# Editing a minibinder against a bacterial phage associated protein

The target is a phage associated protein from bacteria.

Target sequence: MENGQRNKRFPLEKRIFYLEHSGRYLMICALSDYSQNKHTVVMANFIYPDEKTDWRNLDDLFNELVLEELQASFMDWYPTVEEAINRHLEDFS

Starting minibinder: MIDIIEIKRILESLKKSKKKKFEITIDGKSFRLSPSSVAKLFYAAYAIINNEKLFEEASEEAKETAIEVLEEIEEVAEEELKQ

The predicted pose of the binder on its target:
């Protein structure tokens, strides 16, 4: 059991935010590393209320991106998840 | 055709470029993306094409878009090598 190491070895936390954007929803999947107090947006996808969403595929893609980040460290991380979201929207809006 | 190891190296080097944004054109639309966003787009498309489960689950449109993304980012990588 990881009692004394849990905060420093705390697993990364997936966080999901839904934003209304131009009549549809943007699902933002973020990752928080509380041991280093840093946050990033891994992926974001539009969700259309009148379409069937393949949730399993989105989960699988998220996991693949996280695995690659753990190996290659290609994402930018920010002090708050809000800043990470803002920077993502700046690129993809 | 650039192999995946070389593309990964180029993606890492984009963070050191004097350019802060890179133009990526997908389906006739242009995006100005940070190096991190270019890498995210590349790895998402790469996963769709090369992960057996993701490939089976992806629509034909998603596969076509992923291929276009991979090709466009390869072009960006080649252009950065020339500079």
């Amino acid at each position: 059991m990881e009692n004394g190491q849990r905060n420093k070895r705390f697993p990364l936390e997936k966080r999901i935010f839904y934003l209304e954007h131009s009549g549809r929803y943007l699902m933002i999947c973020a990752l928080s590393d509380y041991s280093q107090n840093k946050h990033t947006v891994v992926m974001a996808n539009f969700i259309y209320p009148d379409e069937k969403t393949d949730w399993r595929n989105l989960d699988d893609l998220f996991n693949e991106l996280v695995l690659e980040e753990l190996q290659a460290s290609f994402m930018d991380w920010y002090p708050t998840v809000e800043e990470a979201i803002n920077r993502h929207l700046e690129d993809f809006s | 055709m650039i192999d995946i190891i070389e593309i990964k190296r180029i993606l890492e080097s984009l963070k050191k470029s004097k350019k802060k944004k890179f133009e990526i054109t997908i389906d006739g639309k242009s995006f100005r993306l940070s190096p991190s966003s270019v890498a995210k787009l590349f790895y998402a498309a790469y996963a769709i094409i090369n992960n057996e489960k993701l490939f089976e689950e992806a629509s034909e449109e998603a596969k076509e878009t992923a291929i276009e993304v991979l090709e466009e980012i390869e072009e960006v990588a080649e252009e950065e090598l020339k500079q």

All structures and outcomes here are computed predictions about the interface, not measurements.

## Mutant 1

The binder edits are Lys21 to Ile, Ala47 to Leu, Asn51 to Gln and Lys53 to Arg. Lys21 forms a salt bridge with target Asp91, Ala47 and Asn51 contact target Glu64, and Lys53 lies near target Arg56.

Predicted affinity falls sharply against the starting design, which remains the reference. No reliable binding arrangement emerges. Isoleucine cannot keep the salt bridge, but the four effects cannot be separated.

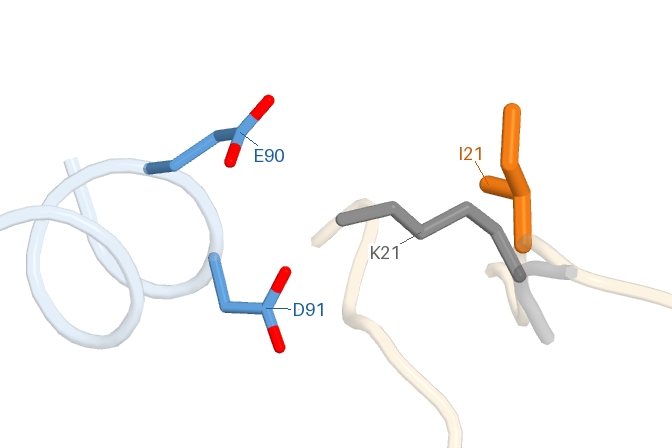
Lys21 to Ile, overlaid on the reference pose near target Glu90 and Asp91, with the old side chain gray, the new one orange and target residues blue. The close-ups each come from a single predicted structure, whose polar contacts are dashed; the text counts only contacts that most of the models share.

## Mutant 2

The edit is Ser34 to Arg, in a binder loop. The serine hydrogen-bonds to target Asp91 through both backbone and side chain.

Predicted affinity is essentially unchanged, and the reference stays. Arginine keeps the backbone bond, makes salt bridges with target Asp76 and Asp91, and hydrogen-bonds to target Tyr78 and the Arg87 backbone. The cost of ordering a long side chain beside another arginine may offset these gains.

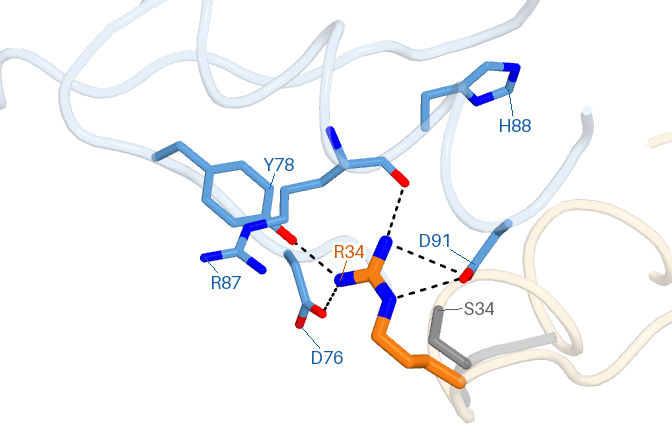
Ser34 to Arg, with target Asp76, Tyr78, Arg87 and Asp91.

## Mutant 3

In the binder's first helix, the edit is Glu12 to Leu. The glutamate only grazes target Ala72.

Predicted affinity increases, and this mutant becomes the reference. Leucine rests against target Ala72 and Phe74, while binder Lys53 gains contact with target Arg56. A nonpolar side chain probably suits the patch around Phe74 better than a carboxylate, which is costly to shield from water.

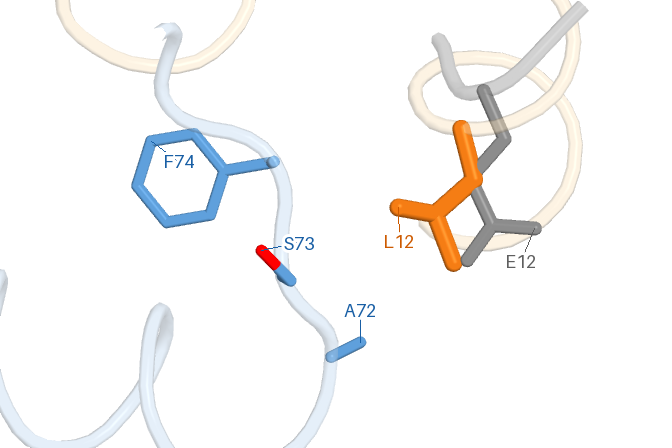
Glu12 to Leu, with target Ala72, Ser73 and Phe74.

## Mutant 4

This binder carries Ala44 to Arg, Asn51 to Lys, Lys53 to Arg and Glu57 to Asn. Ala44 lightly touches target Leu61 and Leu65, and Asn51 hydrogen-bonds to target Glu64. Lys53 lies against target Arg56 and pairs with target Asp60. Glu57 contacts target Asn57, close to the like-charged target Asp54.

The mutant is predicted to bind more tightly, and all four edits join Leu12 in the reference. Arg44 lies across the two target leucines and hydrogen-bonds to target Asn45. Lys51 forms a salt bridge with target Glu64, and binder Asn57 keeps its contact without the repulsion. These gains plausibly outweigh the lost salt bridge at binder position 53 and the contacts that Leu12 and Ala47 give up with target Ala72 and Glu64. No single edit can be credited.

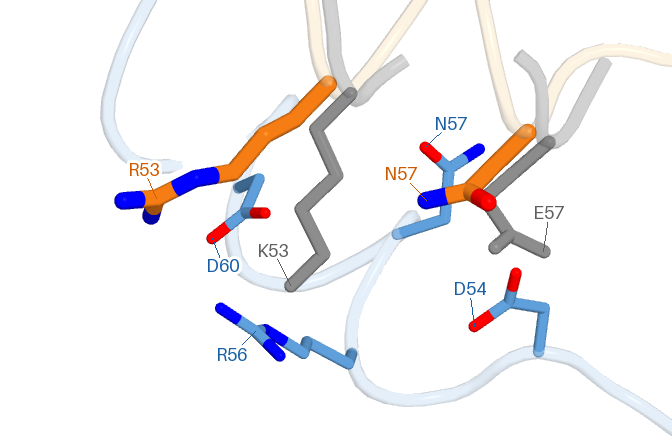
Lys53 to Arg and Glu57 to Asn, with target Asp54, Arg56, Asn57 and Asp60.

## Mutant 5

Ser34 to Arg is now made in the updated binder, where the serine still hydrogen-bonds to target Asp91.

Predicted affinity decreases, so Ser34 stays. Arginine again pairs with target Asp76 and Asp91, and binder Lys40 gains a hydrogen bond to target His88. However, Arg34 sits near the positive target Arg87, and binder Lys21 loses its salt bridge with target Asp91. In both backgrounds, the new contacts seem to come at a price.

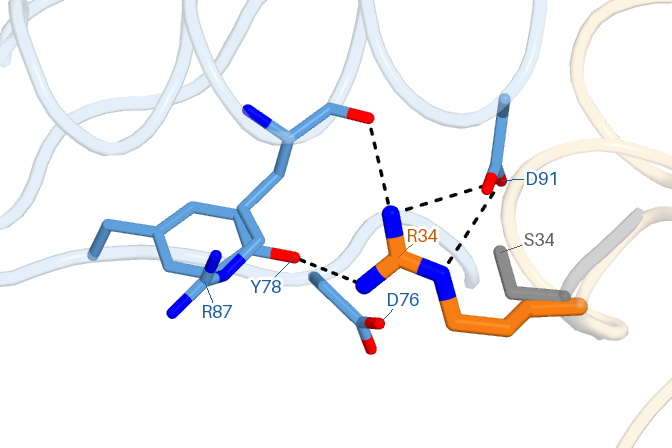
Ser34 to Arg, with target Asp76, Tyr78, Arg87 and Asp91.

## Mutant 6

The binder edits are Lys21 to Arg, Leu33 to Lys, Ala39 to Lys and Leu41 to Val. Lys21 pairs with target Asp91, both leucines touch target Phe92, and Ala39 touches target Phe74.

Predicted affinity drops steeply, with no dependable complex modelled, and the reference stands. Placing two lysines against aromatic patches may be part of the cause.

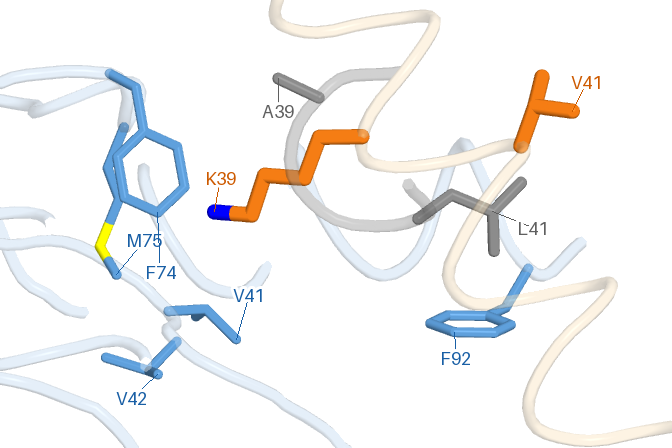
Ala39 to Lys and Leu41 to Val, with target Phe74, Met75 and Phe92.

## Mutant 7

Here the binder takes Lys21 to Arg, Ser34 to Asp, Arg44 to Tyr and Lys51 to Tyr. Lys21 and Ser34 engage target Asp91, Arg44 contacts target Asn45, Leu61 and Leu65, and Lys51 pairs with target Glu64.

The mutant is predicted to bind far more weakly and is set aside. Its placement is uncertain. An aspartate beside target Asp91 and the removal of two positive charges plausibly both hurt on this acidic surface.

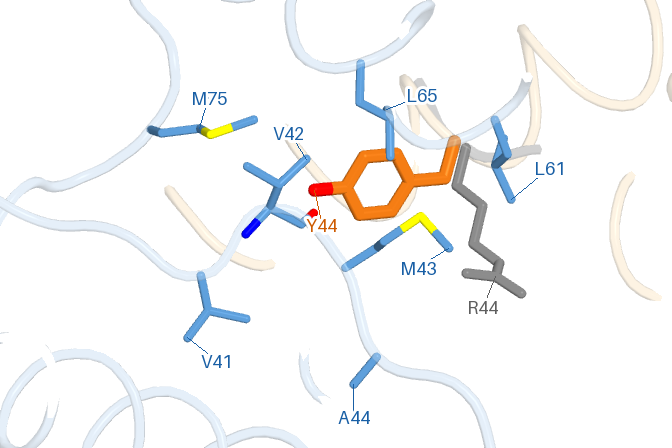
Arg44 to Tyr, overlaid on the reference pose, with target Met43, Leu61 and Leu65.

## Mutant 8

The binder edits are Tyr43 to Phe, Arg44 to Gly, Lys51 to Asn and Arg53 to Lys. Tyr43 lies against target Glu68 and Phe74, and Arg44 against target Leu61 and Leu65. Lys51 pairs with target Glu64, while Arg53 is near target Arg56.

Predicted affinity falls a long way, leaving the reference in place. The binder shifts: Phe43 meets target Met43, the Gly44 backbone bonds to target Asn45, and Asn51 and Lys53 meet target Asn57. Binder Ser36 and Ser37 lose contacts. Glycine removes bulk and can loosen a helix, which may contribute to the move.

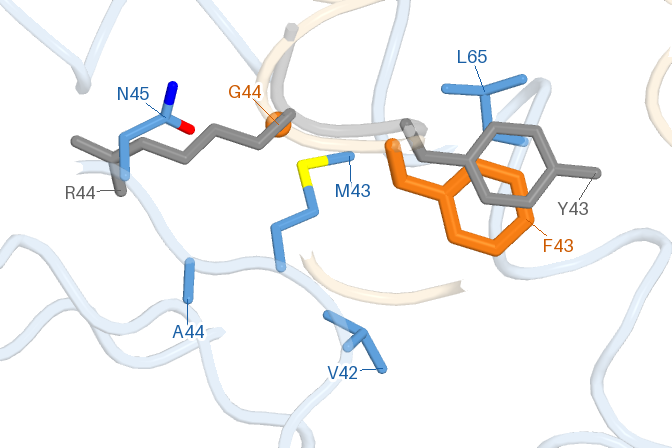
Tyr43 to Phe and Arg44 to Gly, with the reference binder overlaid on the new pose near target Met43, Asn45 and Leu65.

## Mutant 9

The binder's second helix receives Ser36 to Leu, Lys40 to Tyr, Tyr43 to Arg and Ala47 to His. Ser36 hydrogen-bonds to target Asp76, and Lys40 to the backbone of target Val41. Tyr43 contacts target Glu68 and Phe74, and Ala47 brushes target Leu61 and Glu64.

A large decrease in predicted affinity follows, and the edits are dropped. No trustworthy pose is found. Three larger side chains may crowd this helix's binding face while disrupting its hydrogen bonds.

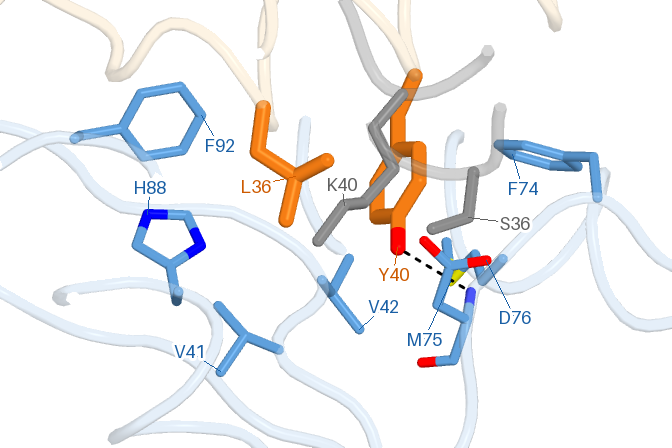
Lys40 to Tyr and Ser36 to Leu, with target Val41, Phe74, Met75 and Asp76.

## Mutant 10

This binder combines Lys8 to Val, Leu12 to Met, Lys40 to Pro and Leu41 to Phe. Lys8 pairs with target Glu68, Leu12 and Lys40 touch target Phe74, and Leu41 touches target Phe92.

Predicted affinity falls heavily, so the reference holds. The model cannot place the binder with confidence. A helix-breaking proline and the loss of the Lys8 charge are both plausible causes.

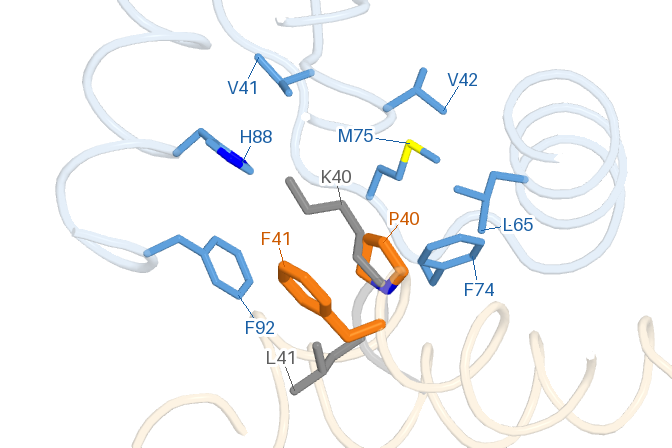
Lys40 to Pro and Leu41 to Phe, overlaid on the reference pose, with target Val41, Phe74 and Phe92.

## Mutant 11

The edit is Ala39 to Phe, in the binder's second helix. The alanine sits against target Phe74.

This mutant is predicted to bind much more weakly, and Ala39 stays. The new ring touches target Glu68, Glu69 and Phe74, and binder Leu11 and Lys15 also reach Phe74. Meanwhile, binder Ser36 loses target Met75, and binder Lys40 loses target Phe74 and Met75 while gaining Val42. The bulky ring probably disturbs the close fit that alanine allows.

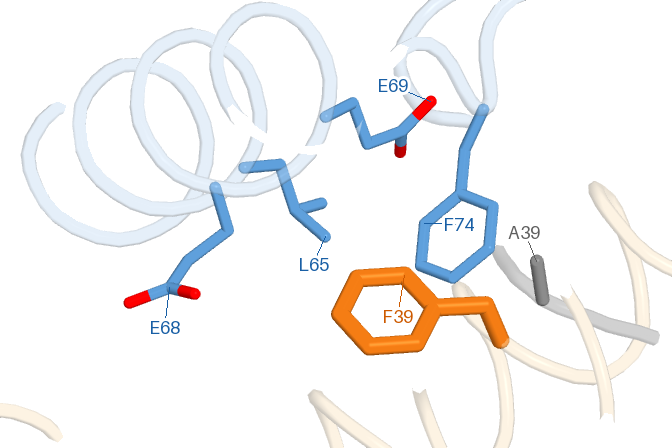
Ala39 to Phe, with target Leu65, Glu68, Glu69 and Phe74.

## Mutant 12

In the binder's fourth helix, the edit is Glu72 to Lys. The glutamate has no consistent contact with the target.

Predicted affinity holds about level, and the reference is kept. Lysine makes no lasting contact either, suggesting that positive charge adds little this far from the interface.

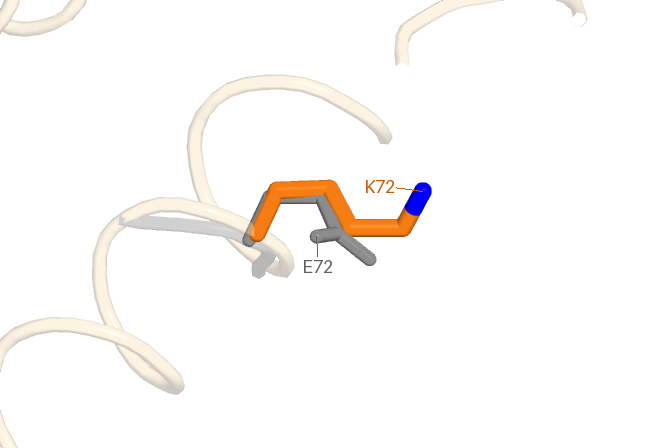
Glu72 to Lys, with no target residue near enough to draw.

## Mutant 13

The edit is Lys8 to Tyr, in the binder's first helix. The lysine forms a salt bridge with target Glu68.

Predicted affinity decreases sharply, and Lys8 is retained. Tyrosine only skims target Ala72. It appears to give up a useful charge pair with almost no packing in return.

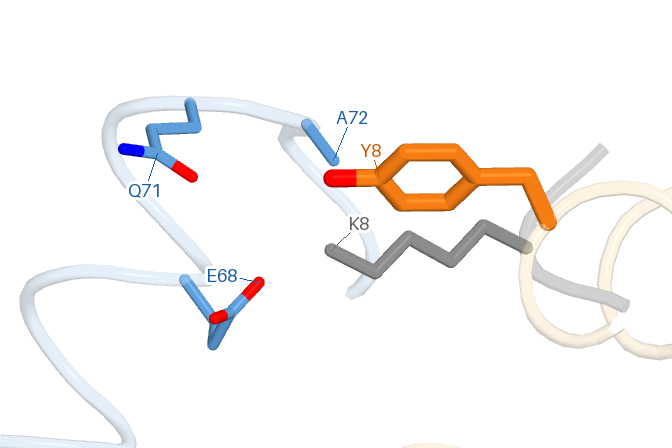
Lys8 to Tyr, with target Glu68, Gln71 and Ala72.

## Mutant 14

The edit is Tyr43 to Leu, in the binder's second helix. The tyrosine rests against target Glu68 and Phe74.

The prediction is for much weaker binding, so the reference keeps Tyr43. Leucine touches both residues and adds target Leu65, but binder Lys8 loses its salt bridge with target Glu68, and binder Lys40 leaves target Phe74. Tyrosine's particular shape may hold these neighbouring contacts in place.

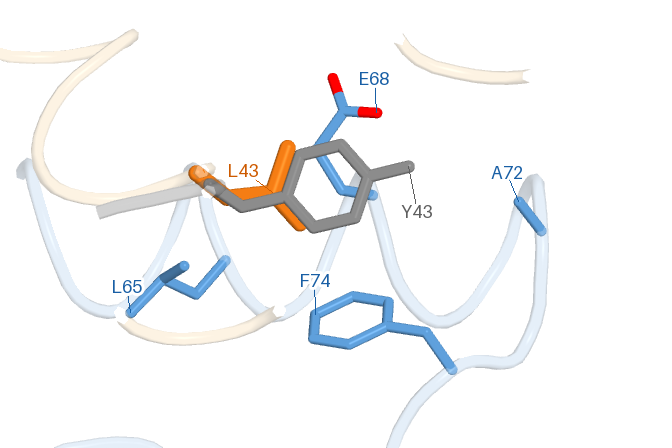
Tyr43 to Leu, with target Leu65, Glu68, Ala72 and Phe74.

## Mutant 15

The binder edits are Phe31 to Leu, Arg32 to Asn, Leu33 to Ile and Ser37 to Arg. The first two, in a strand, graze target Asp91. Leu33 and Ser37 contact target Asp91 and Phe92, with Ser37 hydrogen-bonding to the aspartate.

Predicted affinity falls far below that of the reference, which stays. No convincing complex forms in the model. Arginine may be too large for the serine's space, though the strand edits could also matter.

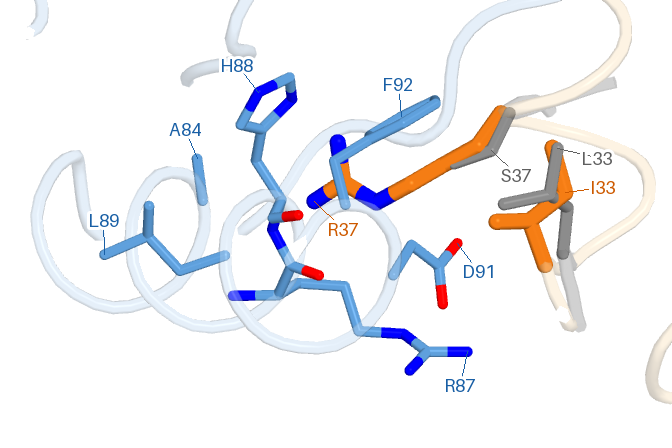
Ser37 to Arg and Leu33 to Ile, overlaid on the reference pose, with target His88, Asp91 and Phe92.

## Mutant 16

This binder has Leu12 to Tyr, Lys21 to Phe, Leu41 to Gln and Tyr43 to Leu. Leu12 and Tyr43 touch target Phe74, Lys21 pairs with target Asp91, and Leu41 touches target Phe92.

Again predicted affinity drops greatly, and nothing is carried forward. The pose is unresolved. Leu43 is already unfavorable alone, and losing a salt bridge and a nonpolar contact may add to that.

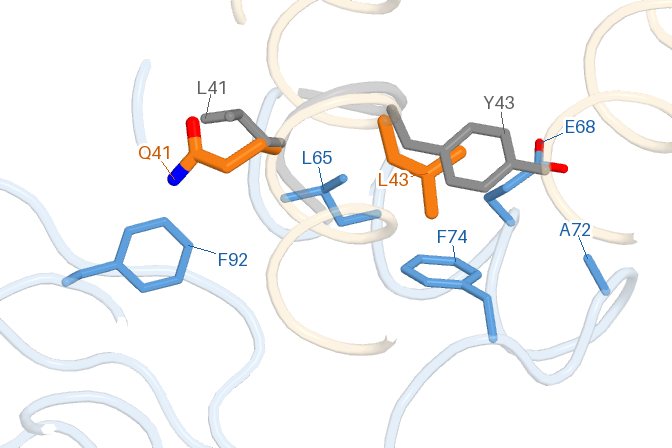
Tyr43 to Leu and Leu41 to Gln, overlaid on the reference pose, with target Glu68, Phe74 and Phe92.

## Mutant 17

The binder edits are Lys21 to Tyr, Phe31 to Trp, Arg32 to Ile and Tyr43 to Trp. Lys21 pairs with target Asp91, which Phe31 and Arg32 lightly touch. Tyr43 contacts target Glu68 and Phe74.

The mutant is predicted to bind far more weakly, and the reference remains. Without a reliable pose, the lost charges and oversized rings are only candidate explanations.

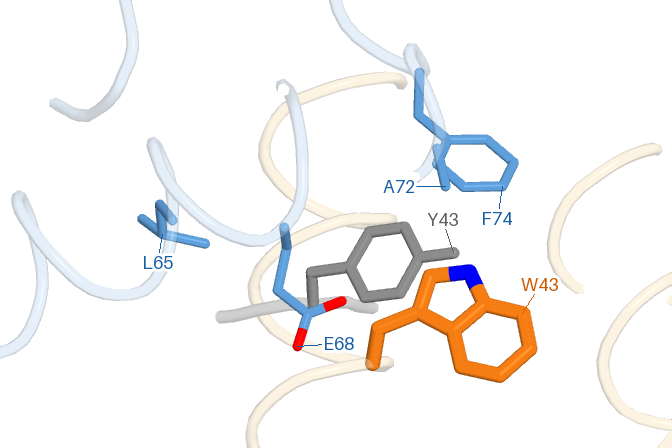
Tyr43 to Trp, with target Leu65, Glu68, Ala72 and Phe74.

## Mutant 18

The binder takes Arg32 to Lys, Leu33 to Val, Tyr43 to Leu and Arg44 to Gln. Arg32 grazes target Asp91, and Leu33 contacts target Asp91 and Phe92. Tyr43 touches target Glu68 and Phe74, while Arg44 engages target Asn45, Leu61 and Leu65.

Predicted affinity falls steeply, and the reference is unchanged. Lys32 and Val33 keep their predecessors' contacts, but Gln44 retains only target Leu65. Leu43 also reaches that leucine, and binder Lys40 again loses target Phe74. The tyrosine replacement could account for much of the decrease, given its effect alone.

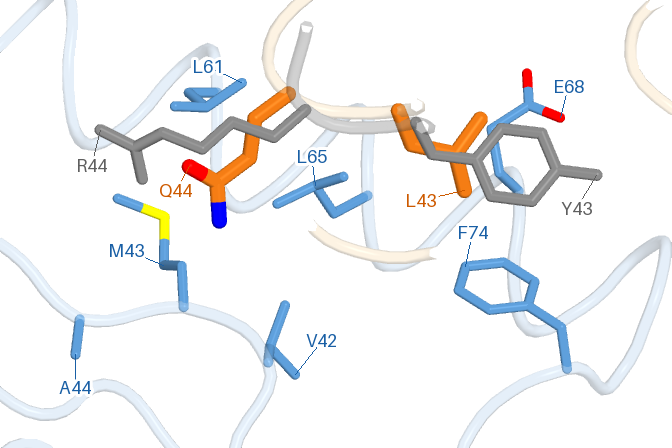
Arg44 to Gln and Tyr43 to Leu, with target Leu61, Leu65, Glu68 and Phe74.

## What the predictions favor

The best design is mutant 4, which carries Glu12 to Leu, Ala44 to Arg, Asn51 to Lys, Lys53 to Arg and Glu57 to Asn. Its interface is modelled with confidence, and its predicted affinity exceeds that of the starting design.

Final sequence: MIDIIEIKRILLSLKKSKKKKFEITIDGKSFRLSPSSVAKLFYRAYAIINKERLFENASEEAKETAIEVLEEIEEVAEEELKQ

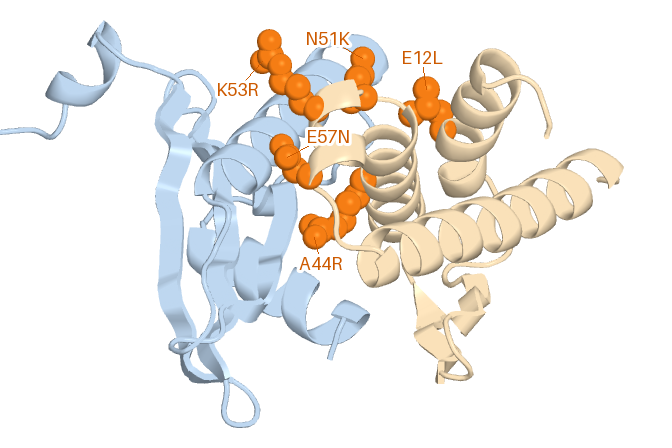
The final complex, with the target pale blue, the binder pale orange and side chains that differ from the start as orange spheres.

The predictions favor a close fit around target Phe74: nonpolar leucine at binder position 12, small alanine at 39, lysine at 40 and tyrosine at 43. At target Asp91 and Phe92, the binder retains serines at 34 and 37 for hydrogen bonds and leucines at 33 and 41 for packing.

Binder lysines at 8, 15, 21 and 51 pair with target Glu68, Asp76, Asp91 and Glu64, respectively. Of these, only Lys8 is tested alone, and replacing it is costly. Long Arg44, which covers target Leu61 and Leu65, and neutral binder Asn57 are favored as part of a group with Lys51 and Arg53.

The predictions argue against bulk at binder position 39, leucine at 43, arginine at 34 and removing the charge at 8. Added contacts tend not to help when they displace neighbouring ones, and the one charge reversal away from the interface brings no predicted gain.